A tryptophan in a helix near the C-terminus is the most distinctive residue of this site on a luciferase-like monooxygenase from Rhodococcus. Around it lie other helical residues, several of them nonpolar, and a neighboring β-strand. The binder is a 118-residue nanobody. All structures and binding effects described here are inferred by computation, not observed.

Target sequence: MVVSADAVVADDDATARELASTYGHWTHSIRSGHGAIPYPDPETTPPLTDEERALVDDRIVTQFVGAPSSVAERLDTLRRVTDADELVVTSVTHGHEDRLRSYELLAREWGLARVRAA

Starting nanobody sequence: QVQLVESGGGLVQPGGSLRLSCAASGFTFINYLMNWYRQVPGQGLEWVTSIVLKVLLLYADSVKGRFTVSRDNPKSTVSLQMNSLKPEDTGVYYCMASDLLYYNIYHWGQGTQVTVSS

Predicted complex (target, then binder):
Amino acid sequence: MVVSADAVVADDDATARELASTYGHWTHSIRSGHGAIPYPDPETTPPLTDEERALVDDRIVTQFVGAPSSVAERLDTLRRVTDADELVVTSVTHGHEDRLRSYELLAREWGLARVRAA
Amino acid sequence: QVQLVESGGGLVQPGGSLRLSCAASGFTFINYLMNWYRQVPGQGLEWVTSIVLKVLLLYADSVKGRFTVSRDNPKSTVSLQMNSLKPEDTGVYYCMASDLLYYNIYHWGQGTQVTVSS
Repeated sequence: MVVSADAVVADDDATARELASTYGHWTHSIRSGHGAIPYPDPETTPPLTDEERALVDDRIVTQFVGAPSSVAERLDTLRRVTDADELVVTSVTHGHEDRLRSYELLAREWGLARVRAA
Repeated sequence: QVQLVESGGGLVQPGGSLRLSCAASGFTFINYLMNWYRQVPGQGLEWVTSIVLKVLLLYADSVKGRFTVSRDNPKSTVSLQMNSLKPEDTGVYYCMASDLLYYNIYHWGQGTQVTVSS
């Protein structure tokens, strides 16, 4: 069984939350039928209106956002609860380097914990 | 003595499929993050996908849904199934192994050419 998850990983929880703060705007663009916009810059993007948030809150609250150990632990819980054989994790951020770092941090944290346990 | 040997590249029409393979030797395969990168003409080296152990799968946005990475730990191989190929997927595909346990050691293969053209 393959399970998908959306995640943003940074050095600490606060940084990760900032990077993830425009995920709702991006999801809203997809669901509104106008096609996906480029992932918005957290520094220049105003908060969602209450109406906009209601349309995408299900995606916002299910995103895995945080420091590496926290996100890896929550993803492992998802794996166990769903009995998944594979997790496909996607990270979307405004900056390409932040996206690559999110993947790097998660991969390193996941690999070290699982190799040591094995 | 570390070796990564890619195979399976070739010429394919747009919409076609290819399966790349990377045979690894000379290191403890299960302790490594396995990656695919590509060198696209006129662009730098681009990350394509990573697989951490056998469970955590990460994909670049440009290939998600079309490419599937997998690994066979007993055979020390990693594979990349590429479907719905596009001309912009043309490039040299490299397997890369990253050690997460002891060192930031990276091992690269020699690459395999993928050409997508009509």

Residues are numbered sequentially along each chain, not by an antibody scheme. In the starting model, the binder's CDR2 runs alongside the target's strand, with V55 and L57 forming backbone hydrogen bonds to it, while CDR1 and CDR3 meet the helical surface. All mutations are in the binder, and each variant is made from the best design so far.

The first variant combines L to F at position 58, in CDR2, with L to Y at position 100, in CDR3. L58 rests against the target's V89 and Y103, and the binder's L100 against target G111. Predicted binding goes up, and this becomes the best design so far. F58 keeps the leucine's partners and also reaches target L106 and A107, while Y100 still meets G111. The larger ring probably fills the nonpolar space between strand and helix more completely, although either mutation could contribute.

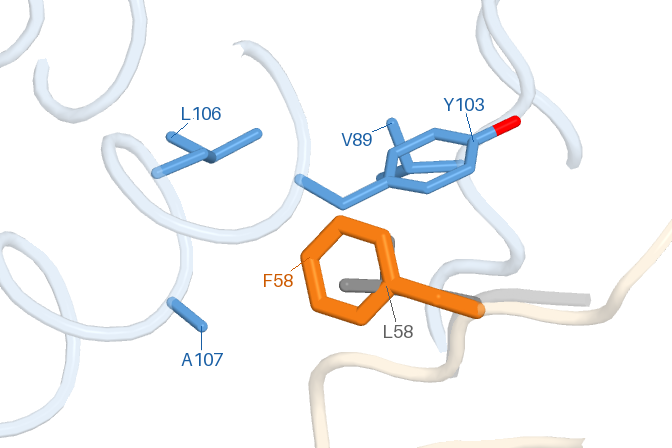
L to F at position 58 beside target V89, Y103, L106 and A107, with the old side chain gray, the new one orange and target residues blue. Each close-up shows one of several predicted models, with close polar atoms joined by dashes; the text counts only contacts that most of the models share.

Next come F to H at position 58 and Y to D at position 59. F58 sits among target V89, Y103, L106 and A107, and Y59 lies against target V88. In this variant, the binder's predicted hold is far weaker, and no reliable binding arrangement emerges. Both mutations put more polar groups against nonpolar surface, which plausibly costs water contacts without offering good partners in return.

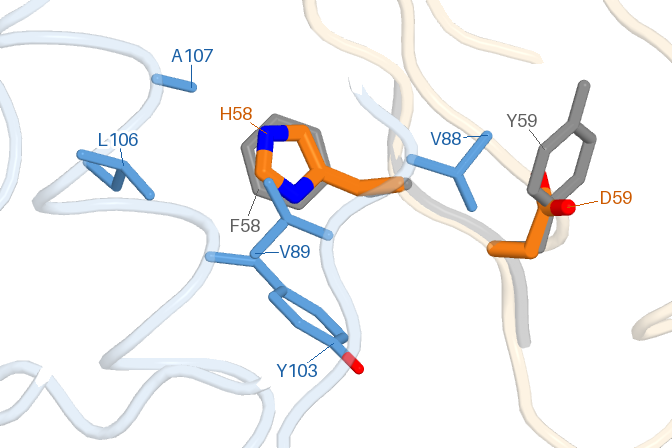
F to H at position 58 and Y to D at position 59, laid onto the earlier pose, with target V88, V89, Y103, L106 and A107.

Another CDR2 variant pairs K to R at position 54 with F to A at position 58. K54 only grazes target D85 and E86, whereas F58 bridges strand and helix. With these mutations, the binder is expected to fall far short of the best design so far. Its placement on the target becomes uncertain. The space vacated by the ring is the likelier cause, since arginine preserves the charge of a peripheral lysine.

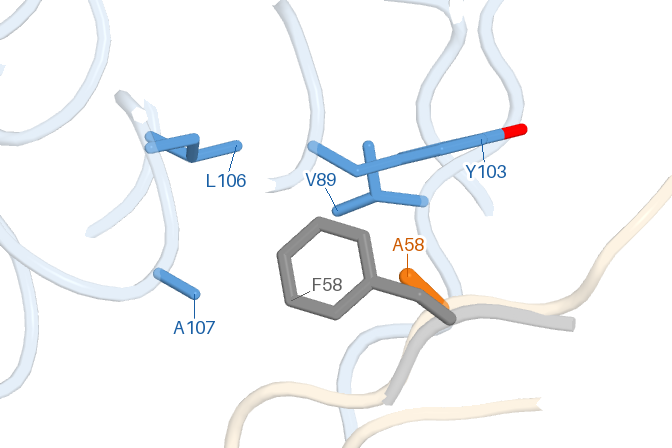
F to A at position 58, with target V89, Y103, L106 and A107.

The next mutations are L to K at position 57 and L to Y at position 101. L57 touches target E86 and V88 and hydrogen-bonds through its backbone to L87 and V89; L101, in CDR3, touches target L112 and V115. Predicted binding improves, and both mutations are carried forward. K57 gives up V88 but keeps the backbone bonds and forms a salt bridge with E86. Y101 retains only L112, and the binder's Y100 gains a backbone hydrogen bond to target R108. Placing a positive charge beside the glutamate is a plausible benefit, though its share cannot be separated from the tyrosine's.

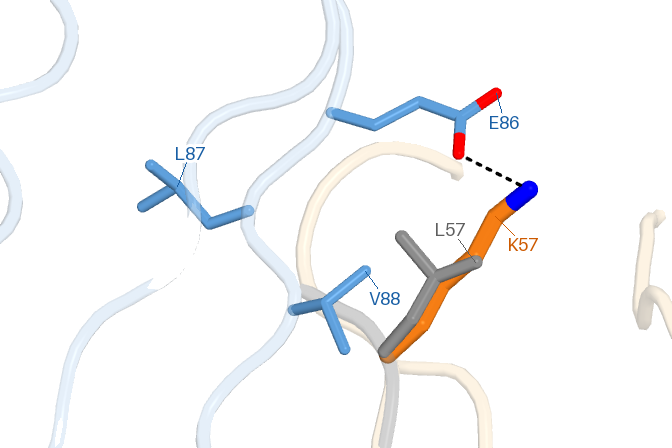
L to K at position 57, with target E86, L87 and V88.

Consider S to D at position 98, where the CDR3 serine hydrogen-bonds to target R108. One would expect this variant to bind more weakly than the best design so far. D98 does form a salt bridge with R108, but such a pair need not repay the cost of stripping water from two charges, particularly when it replaces an existing hydrogen bond.

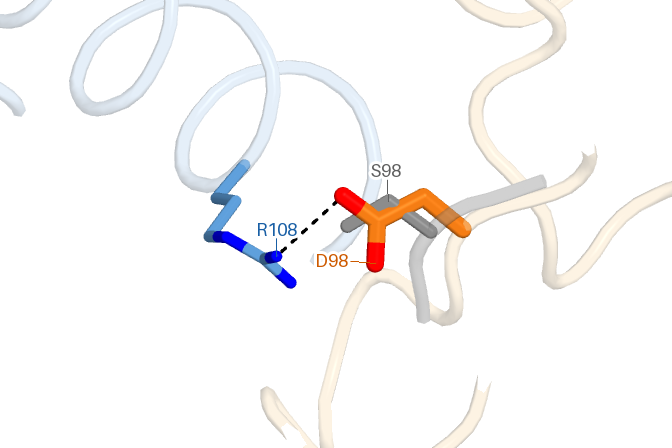
S to D at position 98, with target R108.

In CDR1, L to Y at position 33 changes a residue that rests against target A107. Computed binding goes up, and the tyrosine is kept. Y33 has the same partner, and the binder's S98 loses its hydrogen bond to target R108, so the contacts do not explain the gain. A broad ring may simply cover the small alanine better.

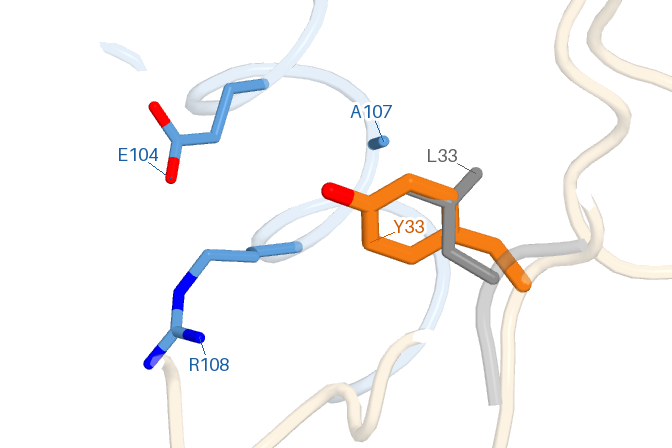
L to Y at position 33, with target E104, A107 and R108.

The following variant has L to T at position 53 and Y to P at position 103. L53, in CDR2, touches target R114 and V115, and the binder's Y103, in CDR3, lies against target R108. The modelled hold on the target is essentially unchanged, so neither mutation is adopted. T53 trades V115 for a hydrogen bond to target W110, while P103 scarcely reaches R108. Polar gains and packing losses may roughly cancel.

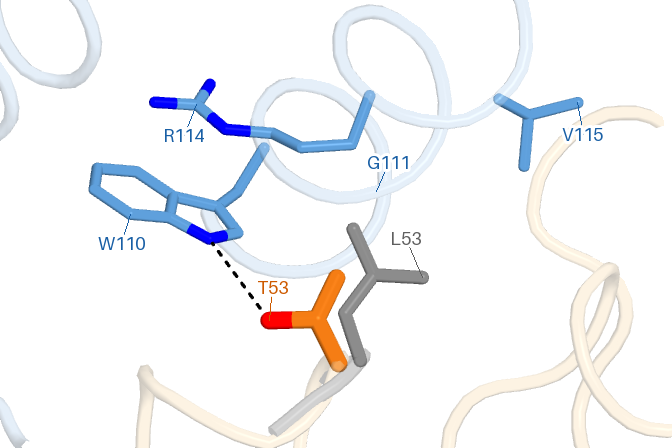
L to T at position 53, with target W110, G111, R114 and V115.

Now take V to L at position 52 with L to V at position 56. In CDR2, V52 contacts target A107 and W110, and L56 contacts target V89, L106 and W110. As long as this pair is present, the binder is predicted to perform far worse, with no dependable pose. Both residues remain hydrophobic, so shape is the probable issue: leucine may crowd position 52, or valine may be too short at 56.

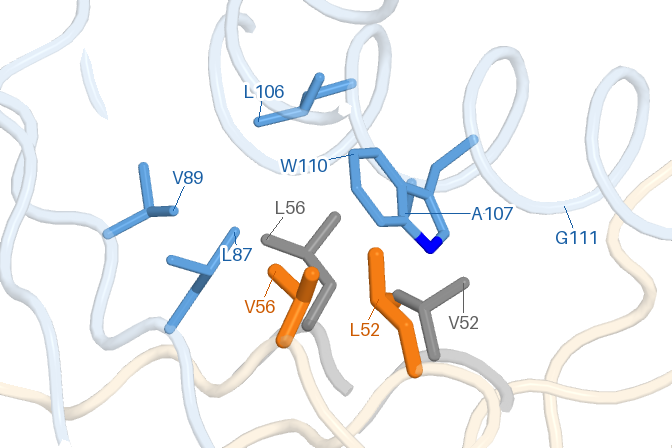
V to L at position 52 and L to V at position 56, with target L87, V89, L106, A107, W110 and G111.

V to Y at position 52 is then combined with Y to W at position 100. V52 adjoins target A107 and W110; Y100 covers target G111, L112 and V115 and bonds through its backbone to R108. Predicted binding deteriorates sharply, and the complex cannot be modelled with confidence. Enlarging position 52 is common to this variant and the previous one, which suggests limited room there, but the new tryptophan could also interfere.

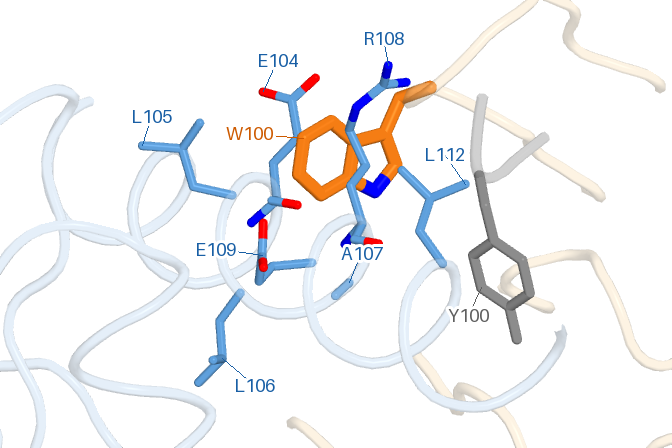
Y to W at position 100, laid onto the earlier pose, with target E104, L105, L106, A107, R108, E109 and L112.

Another variant joins Y to L at position 33 with L to Y at position 56. Y33 covers target A107, and L56 nestles among target V89, L106 and W110. One would expect it to bind far more weakly, and it finds no convincing placement. Earlier designs docked with L33, so suspicion falls mainly on Y56, whose rigid ring and hydroxyl may not fit where leucine does.

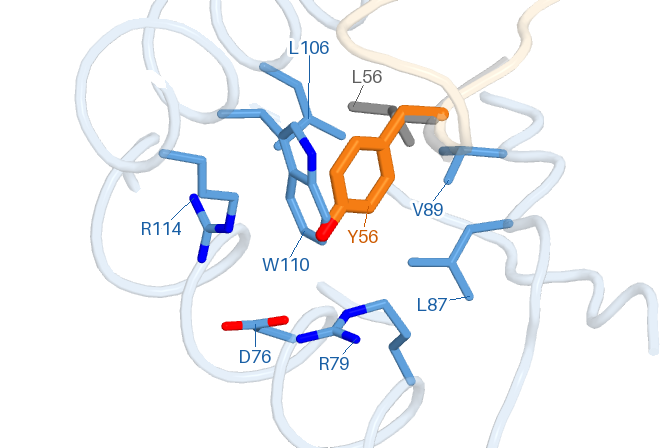
L to Y at position 56, laid onto the earlier pose, with target D76, R79, L87, V89, L106, W110 and R114.

Y to P at position 103 is next made alone, replacing the binder tyrosine that leans on target R108. Predicted binding stays put, and the tyrosine remains. Proline makes only glancing contact with the arginine, suggesting that the ring adds little here.

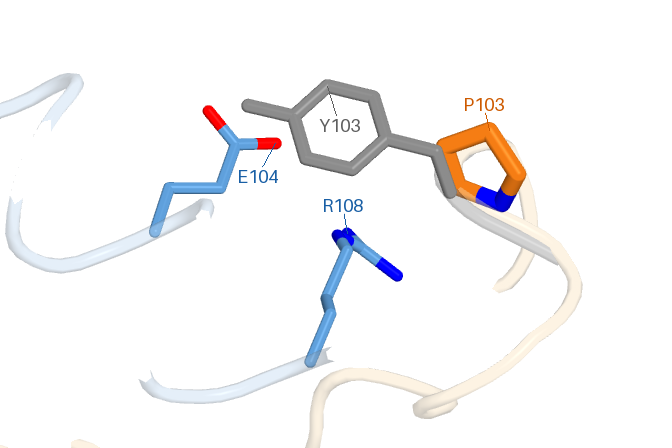
Y to P at binder position 103, with target E104 and R108.

L to T at position 53 is also made alone, replacing the leucine beside target R114 and V115. The binder's predicted hold is about the same, and the leucine stays. T53 again keeps R114 and hydrogen-bonds to target W110, while the binder's V55 loses contact with target R79. This position appears to accept either a nonpolar contact or a small hydrogen-bonding group.

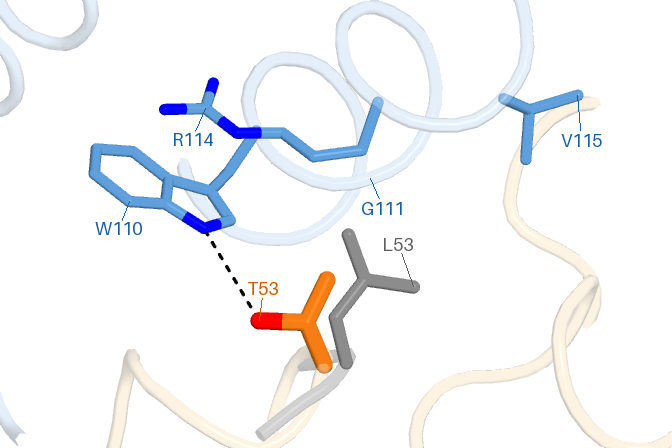
L to T at position 53, with target W110, G111, R114 and V115.

S to D at position 98 returns, now with I to E at position 105. In the best design so far, neither CDR3 residue has a lasting contact with the target. With both included, the binder is expected to track that design closely, and neither is retained. D98 forms a salt bridge with target R108 but lies near the like charge of target E104, and E105 finds no partner. The binder's Y100 and Y103 also lose their contacts with R108. Again the salt bridge brings no net gain, perhaps because it displaces other interactions.

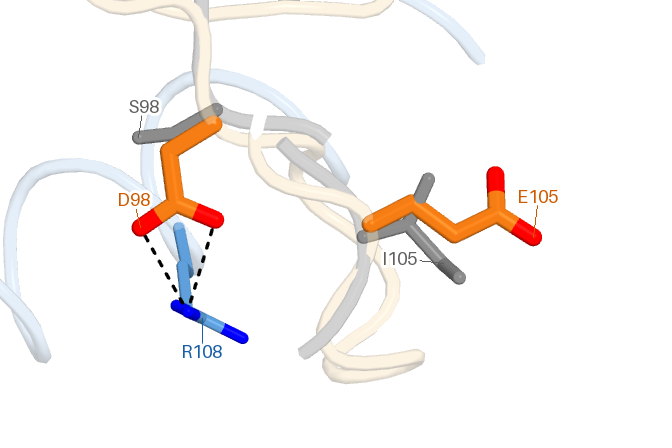
S to D at position 98 and I to E at position 105, with target R108.

Y to N at position 33 replaces the ring over target A107. Computed binding deteriorates greatly. N33 only brushes A107 and R108, and the losses spread: binder V55 leaves target W110, L56 leaves target L106, and Y100 loses its backbone bond to R108. A bulky, largely nonpolar residue here seems to help seat the other loops.

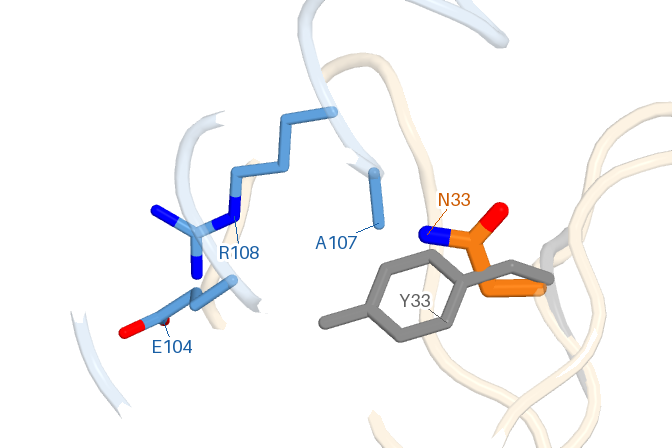
Y to N at position 33, with target E104, A107 and R108.

In CDR3, Y to H at position 100 is paired with Y to E at position 101. Y100 spans target G111, L112 and V115, with its backbone bonded to R108, and Y101 touches L112. One would expect this variant to bind about as tightly as the best design so far, which remains in place. H100 keeps all of these partners except V115, and E101 still reaches L112. Neither position seems to require tyrosine specifically.

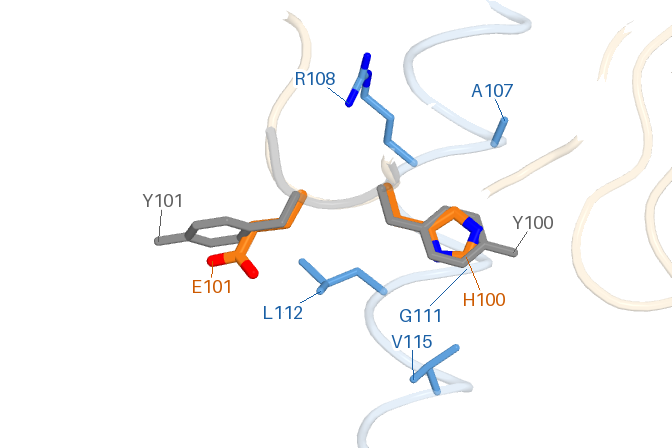
Y to H at position 100 and Y to E at position 101, with target A107, R108, G111, L112 and V115.

Next, Y to E at position 33 accompanies Y to E at position 103, replacing the binder rings against target A107 and R108, respectively. Predicted binding goes down. E103 forms a salt bridge with R108, but E33 hardly reaches A107, and binder V55 loses target W110. Since position 103 tolerates proline and position 33 does not tolerate asparagine, uncovering A107 is the likelier cause.

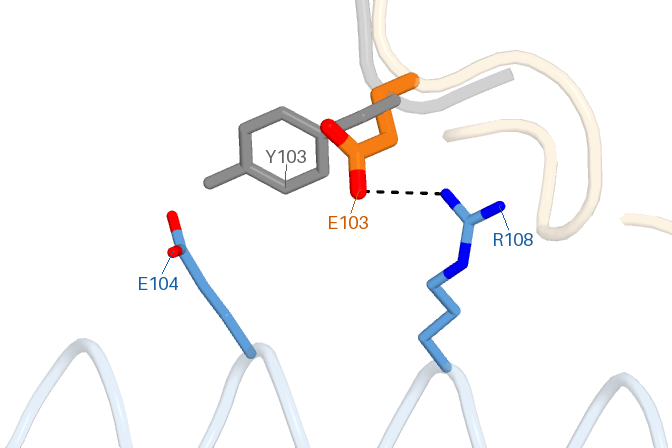
Y to E at binder position 103, with target E104 and R108.

F to Y at position 58 adds a hydroxyl to the ring lodged among target V89, Y103, L106 and A107. The binder's predicted hold is far weaker. The pose shifts, Y58 makes no persistent target contact, and binder L53 and V55 lose target V115 and W110, respectively. The nonpolar pocket probably offers the hydroxyl neither room nor a hydrogen-bond partner.

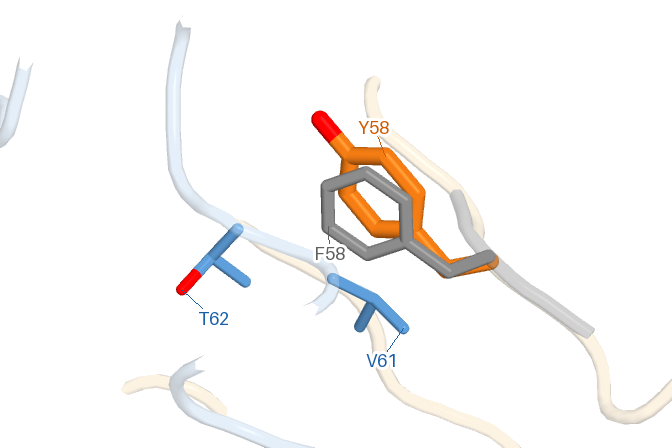
F to Y at position 58, with the old binder laid onto the new pose and target V61 and T62 drawn.

The best design overall carries L to Y at positions 33, 100 and 101, L to K at position 57, and L to F at position 58. It has a confidently modelled interface and is predicted to bind far better than the starting nanobody.

Final nanobody sequence: QVQLVESGGGLVQPGGSLRLSCAASGFTFINYYMNWYRQVPGQGLEWVTSIVLKVLKFYADSVKGRFTVSRDNPKSTVSLQMNSLKPEDTGVYYCMASDYYYYNIYHWGQGTQVTVSS

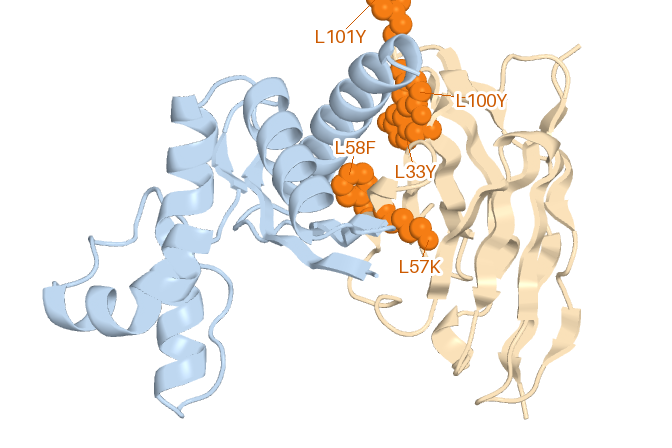
The whole final complex, with the target pale blue, the binder pale orange and side chains that differ from the start as orange spheres.

For this target, the predictions favor a CDR2 that pairs its backbone with target L87 and V89 and fits nonpolar side chains closely between strand and helix. Phenylalanine suits binder position 58, facing target V89, Y103, L106 and A107. Valine at 52 and leucine at 56 are best preserved against target W110, although they were changed only in combinations. Tyrosine is preferred at 33, over target A107, and lysine at 57 complements target E86. Binder positions 53, 100, 101 and 103 appear more permissive.

The predictions argue against shrinking or adding polarity at 58, even by a hydroxyl, against resizing 52 or 56, and against smaller polar residues at 33. Acidic side chains near target R108 form salt bridges, but no variant carrying them improves predicted binding.